Designing a Minibinder against Pyridoxamine 5'-Phosphate Oxidase from Mycobacteroides franklinii

The target is pyridoxamine 5'-phosphate oxidase from Mycobacteroides franklinii, and the binder is a minibinder of 83 residues.

Target sequence: MPLAPELVDFVTKHPDAAMITLRDNGTPHMARIEICVVDGRLRATGAPNLVRTRNLRRDPRCSLFVFGPHPFWLGLETEATITEGDVGQDLIQLLRARHGTGPAGTVLAHDDKLGHDRPYPEAEYVTHARVNQLLIYDFGVLKAYGNYVPA

Starting binder sequence: MPTPAERVEAHRNDPGGAEEILEAFLEMLELAGDTDLDDPDAVESGLRDFLFGQLDGFAPEVVAAVRARGEEYIAEQRRRERQ

Computed backbone of the complex, before any changes:
Amino acid sequence: MPLAPELVDFVTKHPDAAMITLRDNGTPHMARIEICVVDGRLRATGAPNLVRTRNLRRDPRCSLFVFGPHPFWLGLETEATITEGDVGQDLIQLLRARHGTGPAGTVLAHDDKLGHDRPYPEAEYVTHARVNQLLIYDFGVLKAYGNYVPA
Amino acid sequence: MPTPAERVEAHRNDPGGAEEILEAFLEMLELAGDTDLDDPDAVESGLRDFLFGQLDGFAPEVVAAVRARGEEYIAEQRRRERQ
Repeated sequence: MPLAPELVDFVTKHPDAAMITLRDNGTPHMARIEICVVDGRLRATGAPNLVRTRNLRRDPRCSLFVFGPHPFWLGLETEATITEGDVGQDLIQLLRARHGTGPAGTVLAHDDKLGHDRPYPEAEYVTHARVNQLLIYDFGVLKAYGNYVPA
Repeated sequence: MPTPAERVEAHRNDPGGAEEILEAFLEMLELAGDTDLDDPDAVESGLRDFLFGQLDGFAPEVVAAVRARGEEYIAEQRRRERQ
């Protein structure tokens, strides 16, 4: 099912979300995530050994709460699938969709020390992704609700 | 009280601070709440990510010392968990 245009617009403007997965005992785990829409797919980056990733391997149910400026917000109930392996091309595409295109030969990614995006050499980022087995979450949206459609 | 990030920054040019940087890194992982610190594979992945971008602009000998100390920590953790 294609994502509704207003959902795509809201996520594109407001990529920061809370990601909720289910622990083994059924209680929620929460973490911050940046999401984007690439080729009609709601996606985010991840890593194999994170708590959220282990939770998703056991139980693919994943809720996202997307923060807009008050009073706007978007709740998403999803079923997440994990794309792994040689994801370098997919990661570059995702980072460019989320952060825009940087100088030639780089990708833009958030630098926690600077509090904003900065360029990383593309080859170094791809190597880092391969070594750390970075992966992609694909969020299949089952329900969407909230206050995310402007008047 | 200095945050873990402030403790890391304090040793930007001080390779003798590698142990403090490693301690701060492990506290950052704990505070993030998304890493099982008892899993050495998870700690190793976190360390690689930390060394990739969090020590940009630090003296190379500091980065090398942190890498070496972190790898030793992970190796010791692996040995303990196999017993």

Every structure, contact and ranking described here is computed by a prediction model; none has been measured in an experiment.

Variant 1. The first swap is S45A, in the binder's third helix. In the starting design, which is the current lead, S45 hydrogen-bonds to the target's N49. The variant ranks lower than the lead, which stays unchanged. A45 only grazes N49 and N132 of the target. Alanine has no hydroxyl, so the likely cost is the lost hydrogen bond to a polar asparagine.

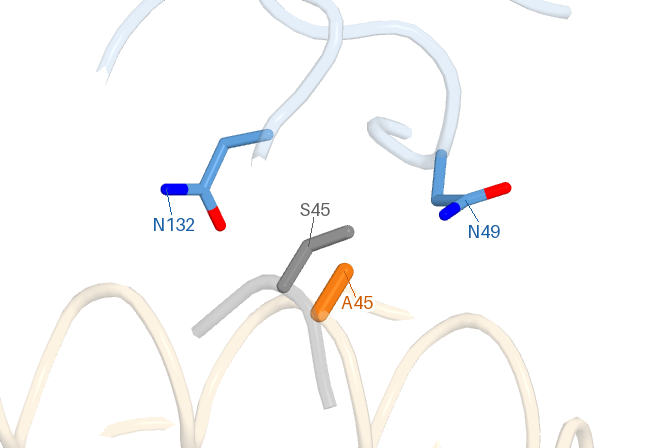
Close-up of the S45A swap beside target residues N49 and N132, with the old side chain in gray, the new one in orange and the target's residues in blue. Throughout, dashed lines are the polar contacts of just the one model drawn; the text follows the consensus of the predictions, so the two can differ.

Variant 2. The swap is A42V, near the start of the same helix, where the binder's A42 lies lightly against the target's N49 and R54. It is predicted to be very harmful, and A42 is kept. The model no longer settles on a dependable placement for the binder, so no new contacts can be read. Valine is bulkier than alanine, and the extra size may not fit in this spot.

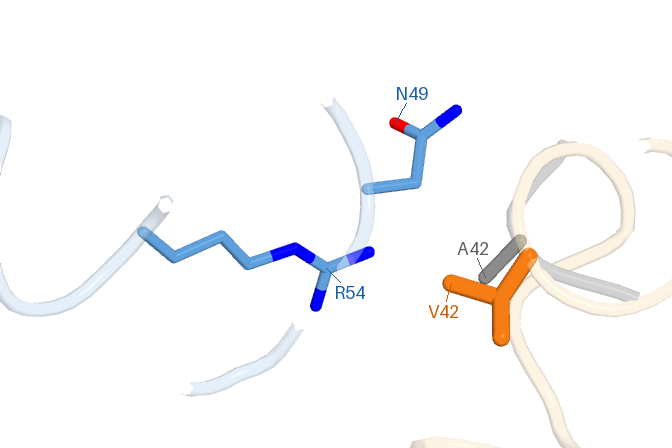
Close-up of the A42V swap, laid onto the earlier design's pose, with target residues N49 and R54.

Variant 3. Two swaps come together in the third helix, D41Q and S45T. D41 makes only slight contact with the target's N49, while S45 holds its hydrogen bond to that same residue. The pair ranks far worse than the current lead, and neither swap is carried forward. The predicted placement is too uncertain to show what either new side chain does. Threonine keeps a hydroxyl but adds a methyl group, which may crowd the site; the loss of D41's charge could matter equally, and nothing here separates the two.

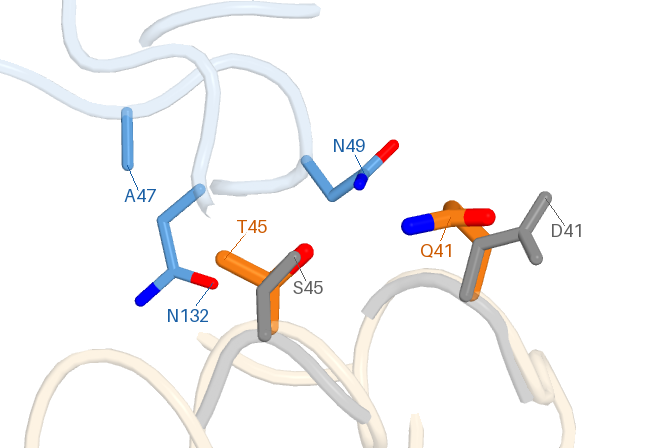
Close-up of the S45T and D41Q swaps, laid onto the earlier design's pose, with target residues A47, N49 and N132.

Variant 4. The swap is T35L, in the loop that leads into the third helix. The binder's T35 sits at the edge of the interface, brushing the target's L50 and V51. The variant is expected to hurt badly, so T35 remains. Its binding pose is not predicted with confidence. Leucine might seem suited to two nonpolar neighbors, but it is larger than threonine, and its bulk may disturb the loop.

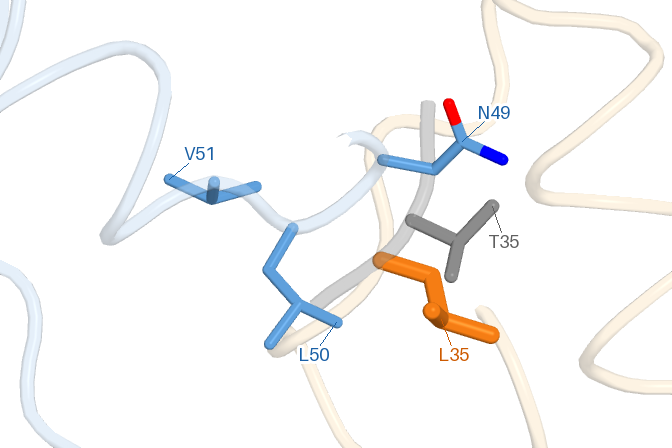
Close-up of the T35L swap with target residues N49, L50 and V51.

Variant 5. F52T and L55K are made together, late in the third helix. The binder's F52 packs against the target's Y120, E124, Y125 and H128, whereas L55 has no lasting contact with the target. This variant ranks far lower, and the current lead is still the starting design. No trustworthy contacts replace the old ones. Threonine is much smaller than phenylalanine and has no aromatic ring, so lost packing is a plausible cause, though L55K may share the blame.

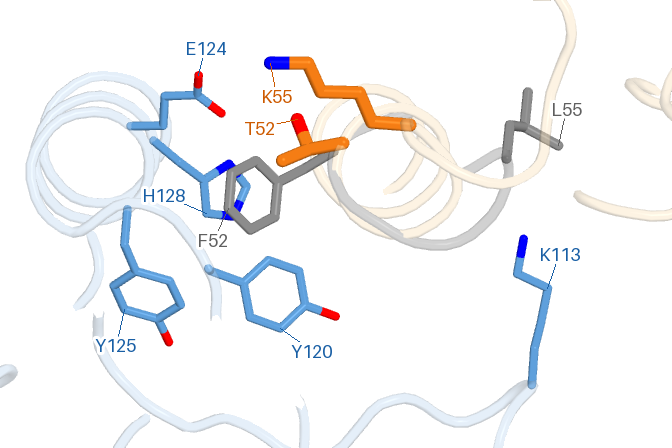
Close-up of the F52T and L55K swaps, laid onto the earlier design's pose, with target residues K113, Y120, E124, Y125 and H128.

Variant 6. The swaps are D39Y, in the loop before the third helix, and R48S, within that helix. D39 forms a salt bridge with the target's R54, and R48 packs on V131 and N132. Together they are predicted to be very harmful, and both original residues stay. The variant's placement on the target is unreliable. Tyrosine cannot supply the negative charge that pairs with R54, and serine is too short to cover what arginine covers; either loss could be responsible.

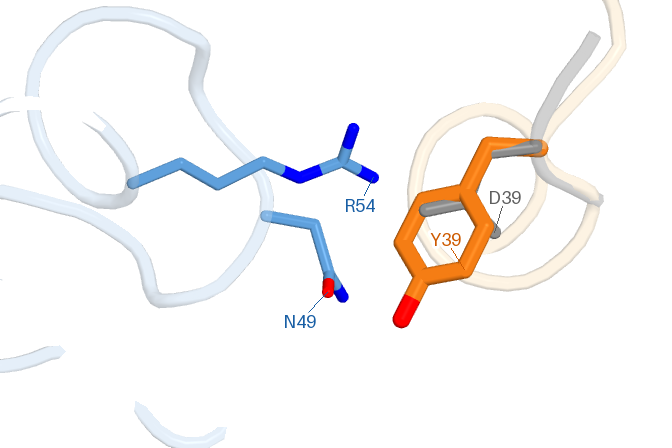
Close-up of the D39Y swap, laid onto the earlier design's pose, with target residues N49 and R54.

Variant 7. Q54R and D56R change the end of the third helix and the loop just after it. The backbone of Q54 hydrogen-bonds to the target's K113, and D56 packs against R118 while forming a salt bridge with it. The double variant ranks far worse than the current lead, so it is set aside. The model gives no firm account of the new contacts. Both swaps bring positive charge toward a positively charged patch, K113 and R118, and repulsion is a reasonable suspect, without showing which arginine does more harm.

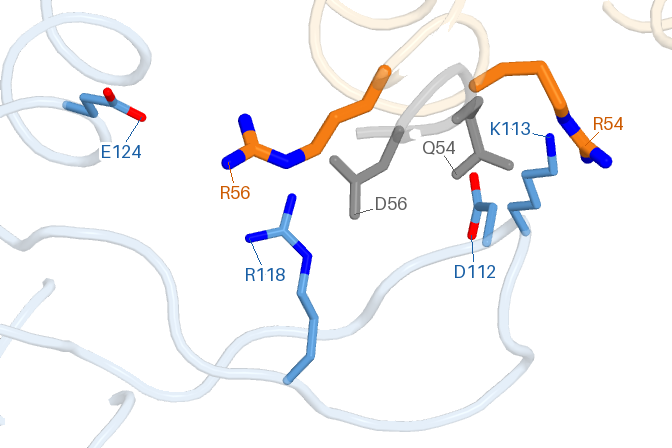
Close-up of the D56R and Q54R swaps with target residues D112, K113, R118 and E124.

Variant 8. F52Y tests the aromatic position alone. In the current lead, F52 packs on Y120, E124, Y125 and H128 of the target. The swap is expected to hurt severely, and phenylalanine is retained. Confidence in the binding pose is lost here as well. Tyrosine keeps the ring and adds only a hydroxyl, so the likely problem is placing that extra polar group in a spot that phenylalanine already fills.

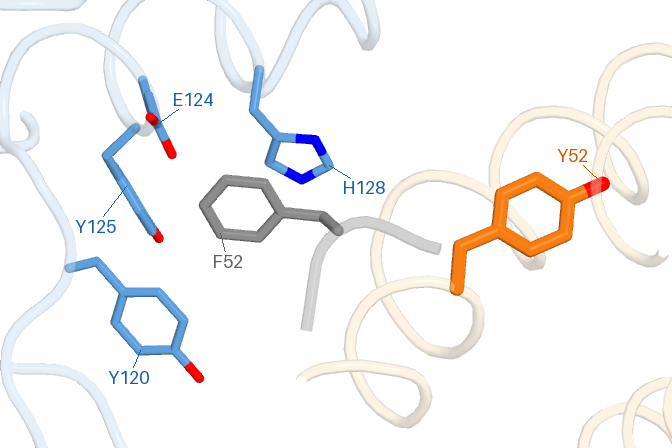
Close-up of the F52Y swap, laid onto the earlier design's pose, with target residues Y120, E124, Y125 and H128.

Variant 9. L55V is a small change near the end of the third helix, at a binder residue with no steady contact to the target. Even so, it ranks far lower, and L55 stays. The predicted complex is no longer well defined. The contacts do not explain this result; one possibility is that L55 supports the binder's own fold, where the smaller valine would fill less space.

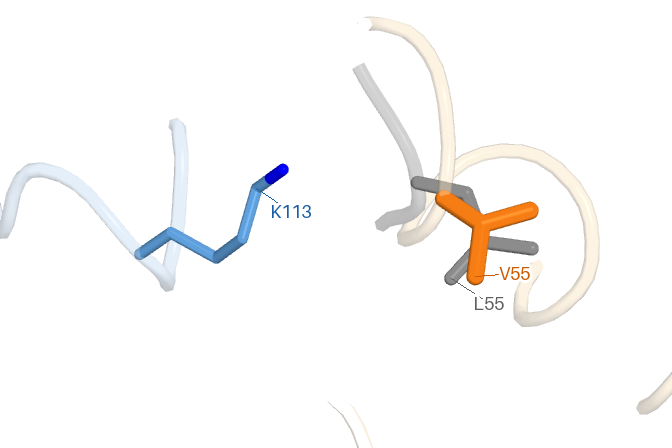
Close-up of the L55V swap, laid onto the earlier design's pose, with target residue K113.

Variant 10. G33Q, in the loop before the third helix, is paired with A42G, inside the helix. The backbone of G33 hydrogen-bonds to the target's H29, and A42 lightly meets N49 and R54. The pair is predicted to be very harmful, leaving the current lead as it was. No dependable new contacts emerge. Glutamine adds a side chain where glycine has none, and glycine tends to loosen a helix, so either swap could be at fault.

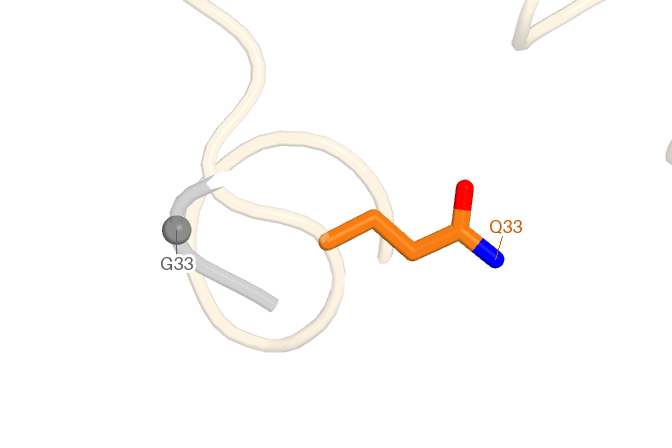
Close-up of the G33Q swap, laid onto the earlier design's pose, with no target residue close enough to be drawn.

Variant 11. The swaps are T35E, in the loop, and D49T, in the third helix. T35 touches the target's L50 and V51 only slightly, while D49 both packs on H128 and hydrogen-bonds to it. The variant ranks far worse, and neither swap is adopted. Where the binder would sit is again unclear. Threonine lacks the negative charge of aspartate, which may weaken the partnership with H128, but T35E also places a charge near two nonpolar residues, and the effects cannot be told apart.

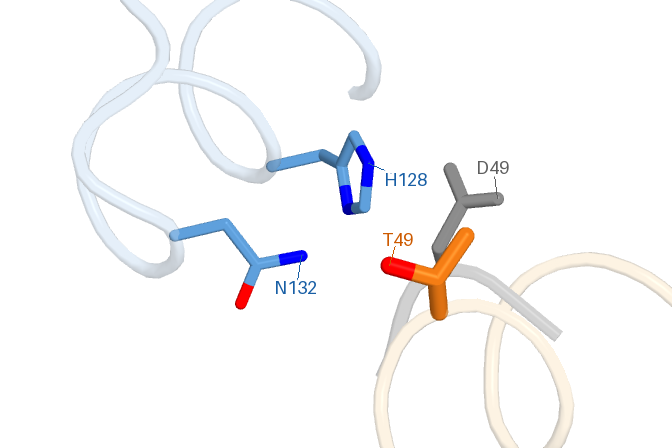
Close-up of the D49T swap, laid onto the earlier design's pose, with target residues H128 and N132.

Variant 12. D56F returns to the loop after the third helix, where the binder's D56 packs on the target's R118 and pairs with its charge. This swap is predicted to be helpful, and the variant becomes the current lead. F56 gives up the salt bridge but still packs on R118. A plausible reason is that the broad aromatic ring covers the arginine side chain well enough to outweigh the lost charge pairing.

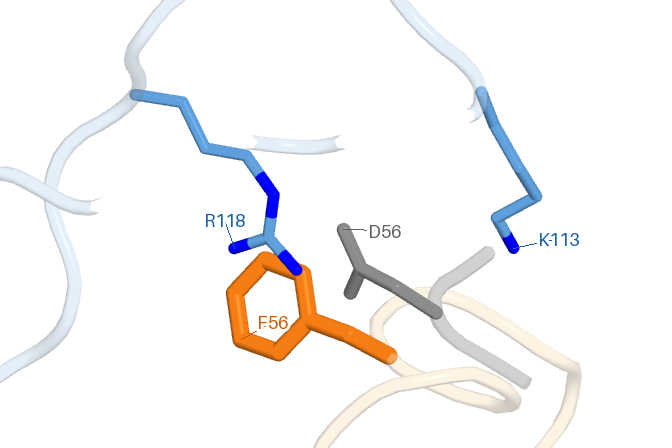
Close-up of the D56F swap with target residues K113 and R118.

Variant 13. With F56 in place, Q54L changes a residue whose backbone hydrogen-bonds to the target's K113. The variant ranks lower than the current lead, which keeps Q54. L54 has no steady contact with the target. Elsewhere, the binder's D36 gains a salt bridge with R54, and S45 a hydrogen bond to N132, yet these do not rescue the ranking. A nonpolar leucine may simply be a poor neighbor for a charged lysine.

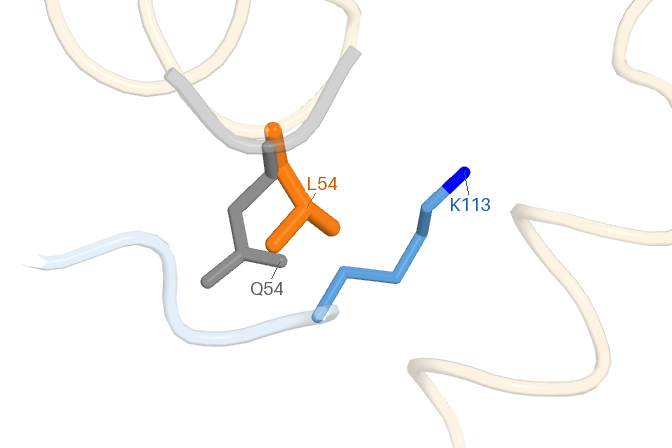
Close-up of the Q54L swap with target residue K113.

Variant 14. E9D, in the first helix, is combined with R12Y, in the loop that follows. In the current lead, E9 forms a salt bridge with the target's K113, while R12 brings a like charge close to the same lysine. The double swap is expected to hurt badly and is not kept. D9 now only skims K113, and Y12 has no lasting contact. Aspartate is shorter than glutamate and may not reach the lysine, although the part played by R12Y remains open.

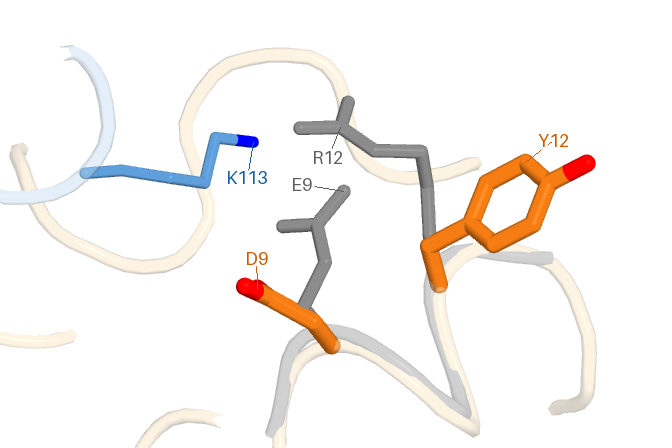
Close-up of the E9D and R12Y swaps with target residue K113.

Variant 15. R12E reverses the charge at the binder residue that sits, positive against positive, near the target's K113. The swap is predicted to be harmless, ranking about level with the current lead, and R12 is retained. E12 makes only marginal contact with K113, while the binder's E9 packs on that lysine. Opposite charges should suit each other, but so slight a contact may bring little benefit.

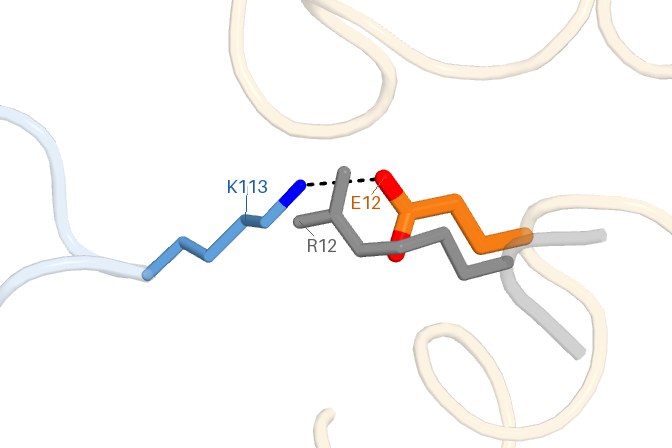
Close-up of the R12E swap with target residue K113.

Variant 16. G53K, in the third helix, is joined by R82A, in the fourth. G53 just reaches the target's R118, and R82 has no steady contact with the target. The variant ranks higher and becomes the current lead, now carrying D56F, G53K and R82A. K53 lies loosely near H110, K113, Y120 and Y125, and A82 remains without target contact. The binder's F56 also packs on Y120 and P121, and this added packing may underlie the gain, but no variant separates the two swaps.

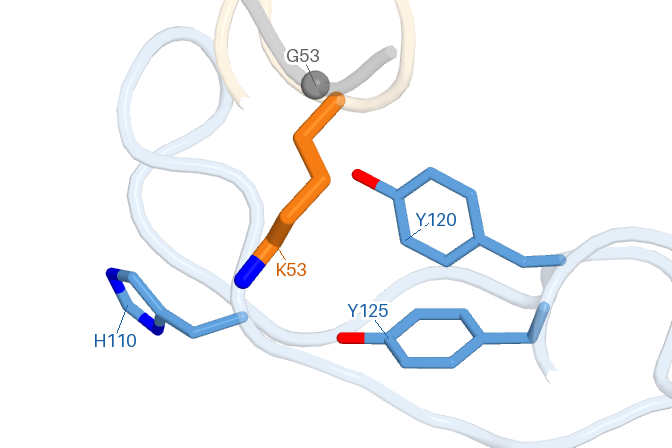
Close-up of the G53K swap with target residues H110, Y120 and Y125.

Variant 17. I21V, in the second helix, accompanies a second test of Q54L. I21 has no steady target contact; Q54 now hydrogen-bonds to the target's D112 through its side chain and to K113 through its backbone. The pair ranks worse than the current lead, and both original residues stay. L54 packs on K113 and V21 touches nothing on the target. D36 pairs with R54, K53 hydrogen-bonds to the backbone of H110, and the backbone of F56 hydrogen-bonds to R118, but S45 loses N49 and R48 loses its packing on N132. Leucine's side chain cannot form the hydrogen bond to D112, a likely part of the cost.

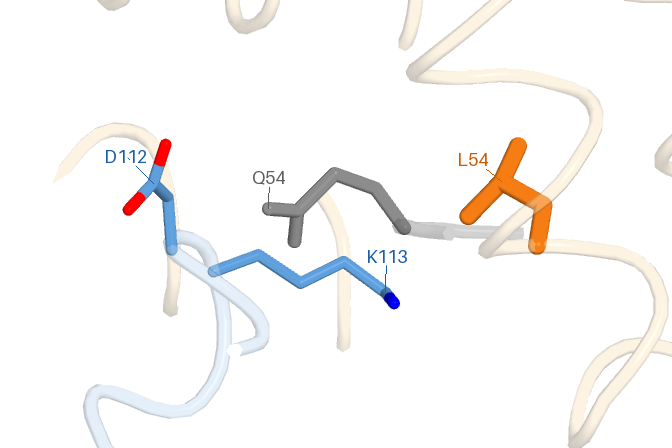
Close-up of the Q54L swap with target residues D112 and K113.

Variant 18. N13D and G16D add two negative charges to the loop after the first helix. Neither N13 nor G16 has steady contact with the target. The variant is predicted to be neutral, about equal to the current lead, and is not carried forward. Both aspartates also remain clear of the target, which fits the lack of any visible effect.

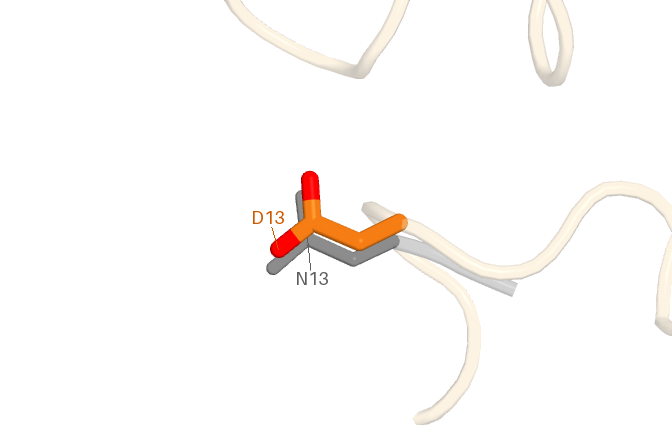
Close-up of the N13D swap, with no target residue close enough to be drawn.

Variant 19. A32S lies in the second helix, at a binder residue that makes no steady contact with the target. The swap makes no real difference to the predicted ranking, and A32 is kept. S32 does not touch the target either, so a small polar group here appears to be tolerated without adding anything to the interface.

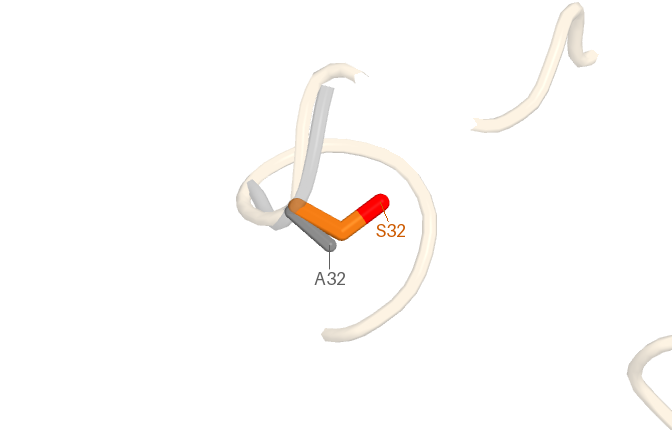
Close-up of the A32S swap, with no target residue close enough to be drawn.

The best design overall is therefore the lead set by variant 16, which combines D56F, G53K and R82A. It is predicted to rank far better than the starting design, with a confidently modelled interface.

Final binder sequence: MPTPAERVEAHRNDPGGAEEILEAFLEMLELAGDTDLDDPDAVESGLRDFLFKQLFGFAPEVVAAVRARGEEYIAEQRRREAQ

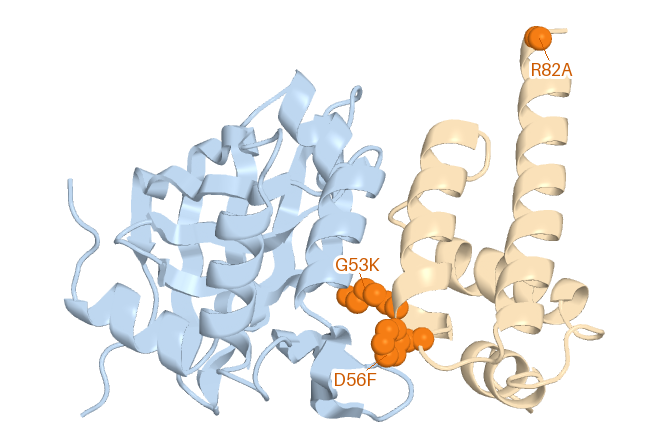
The whole final complex, with the target in pale blue, the binder in pale orange and the side chains that differ from the start as orange spheres.

What this target wants from a binder

The predictions favor a third helix whose aromatic, polar and small residues each keep their place. At position 52, phenylalanine packs among the target's Y120, E124, Y125 and H128; tyrosine alone ranks far worse, and threonine does too, though only alongside L55K. At position 56, phenylalanine against R118 is favored over aspartate, while arginine should be avoided with some doubt, since it was tried only with Q54R.

Position 45 favors serine, which can hydrogen-bond to N49; alanine ranks lower, and threonine fares badly in a pair. Position 54 favors glutamine, near D112 and K113, over leucine, which ranks lower both alone and beside I21V. Position 42 calls for a small residue: valine is strongly disfavored, and glycine fails only in combination with G33Q. L55 is also best left alone, despite having no steady target contact.

Acidic residues suit the target's basic side chains. D39 pairs with R54, and E9 can pair with K113, but their replacements were tested only in pairs, so their individual worth is uncertain. The same caution applies to R48 and D49, which meet the target's N132 and H128. D34 makes several contacts, including a salt bridge with R52, but was never varied. In the loop before the third helix, T35L is predicted to be very harmful, so added bulk there is a risk. R12 tolerates a charge reversal, and the changes at positions 13, 16 and 32, away from the target, bring no predicted gain. G53K with R82A is favored as a pair, with the credit still unassigned.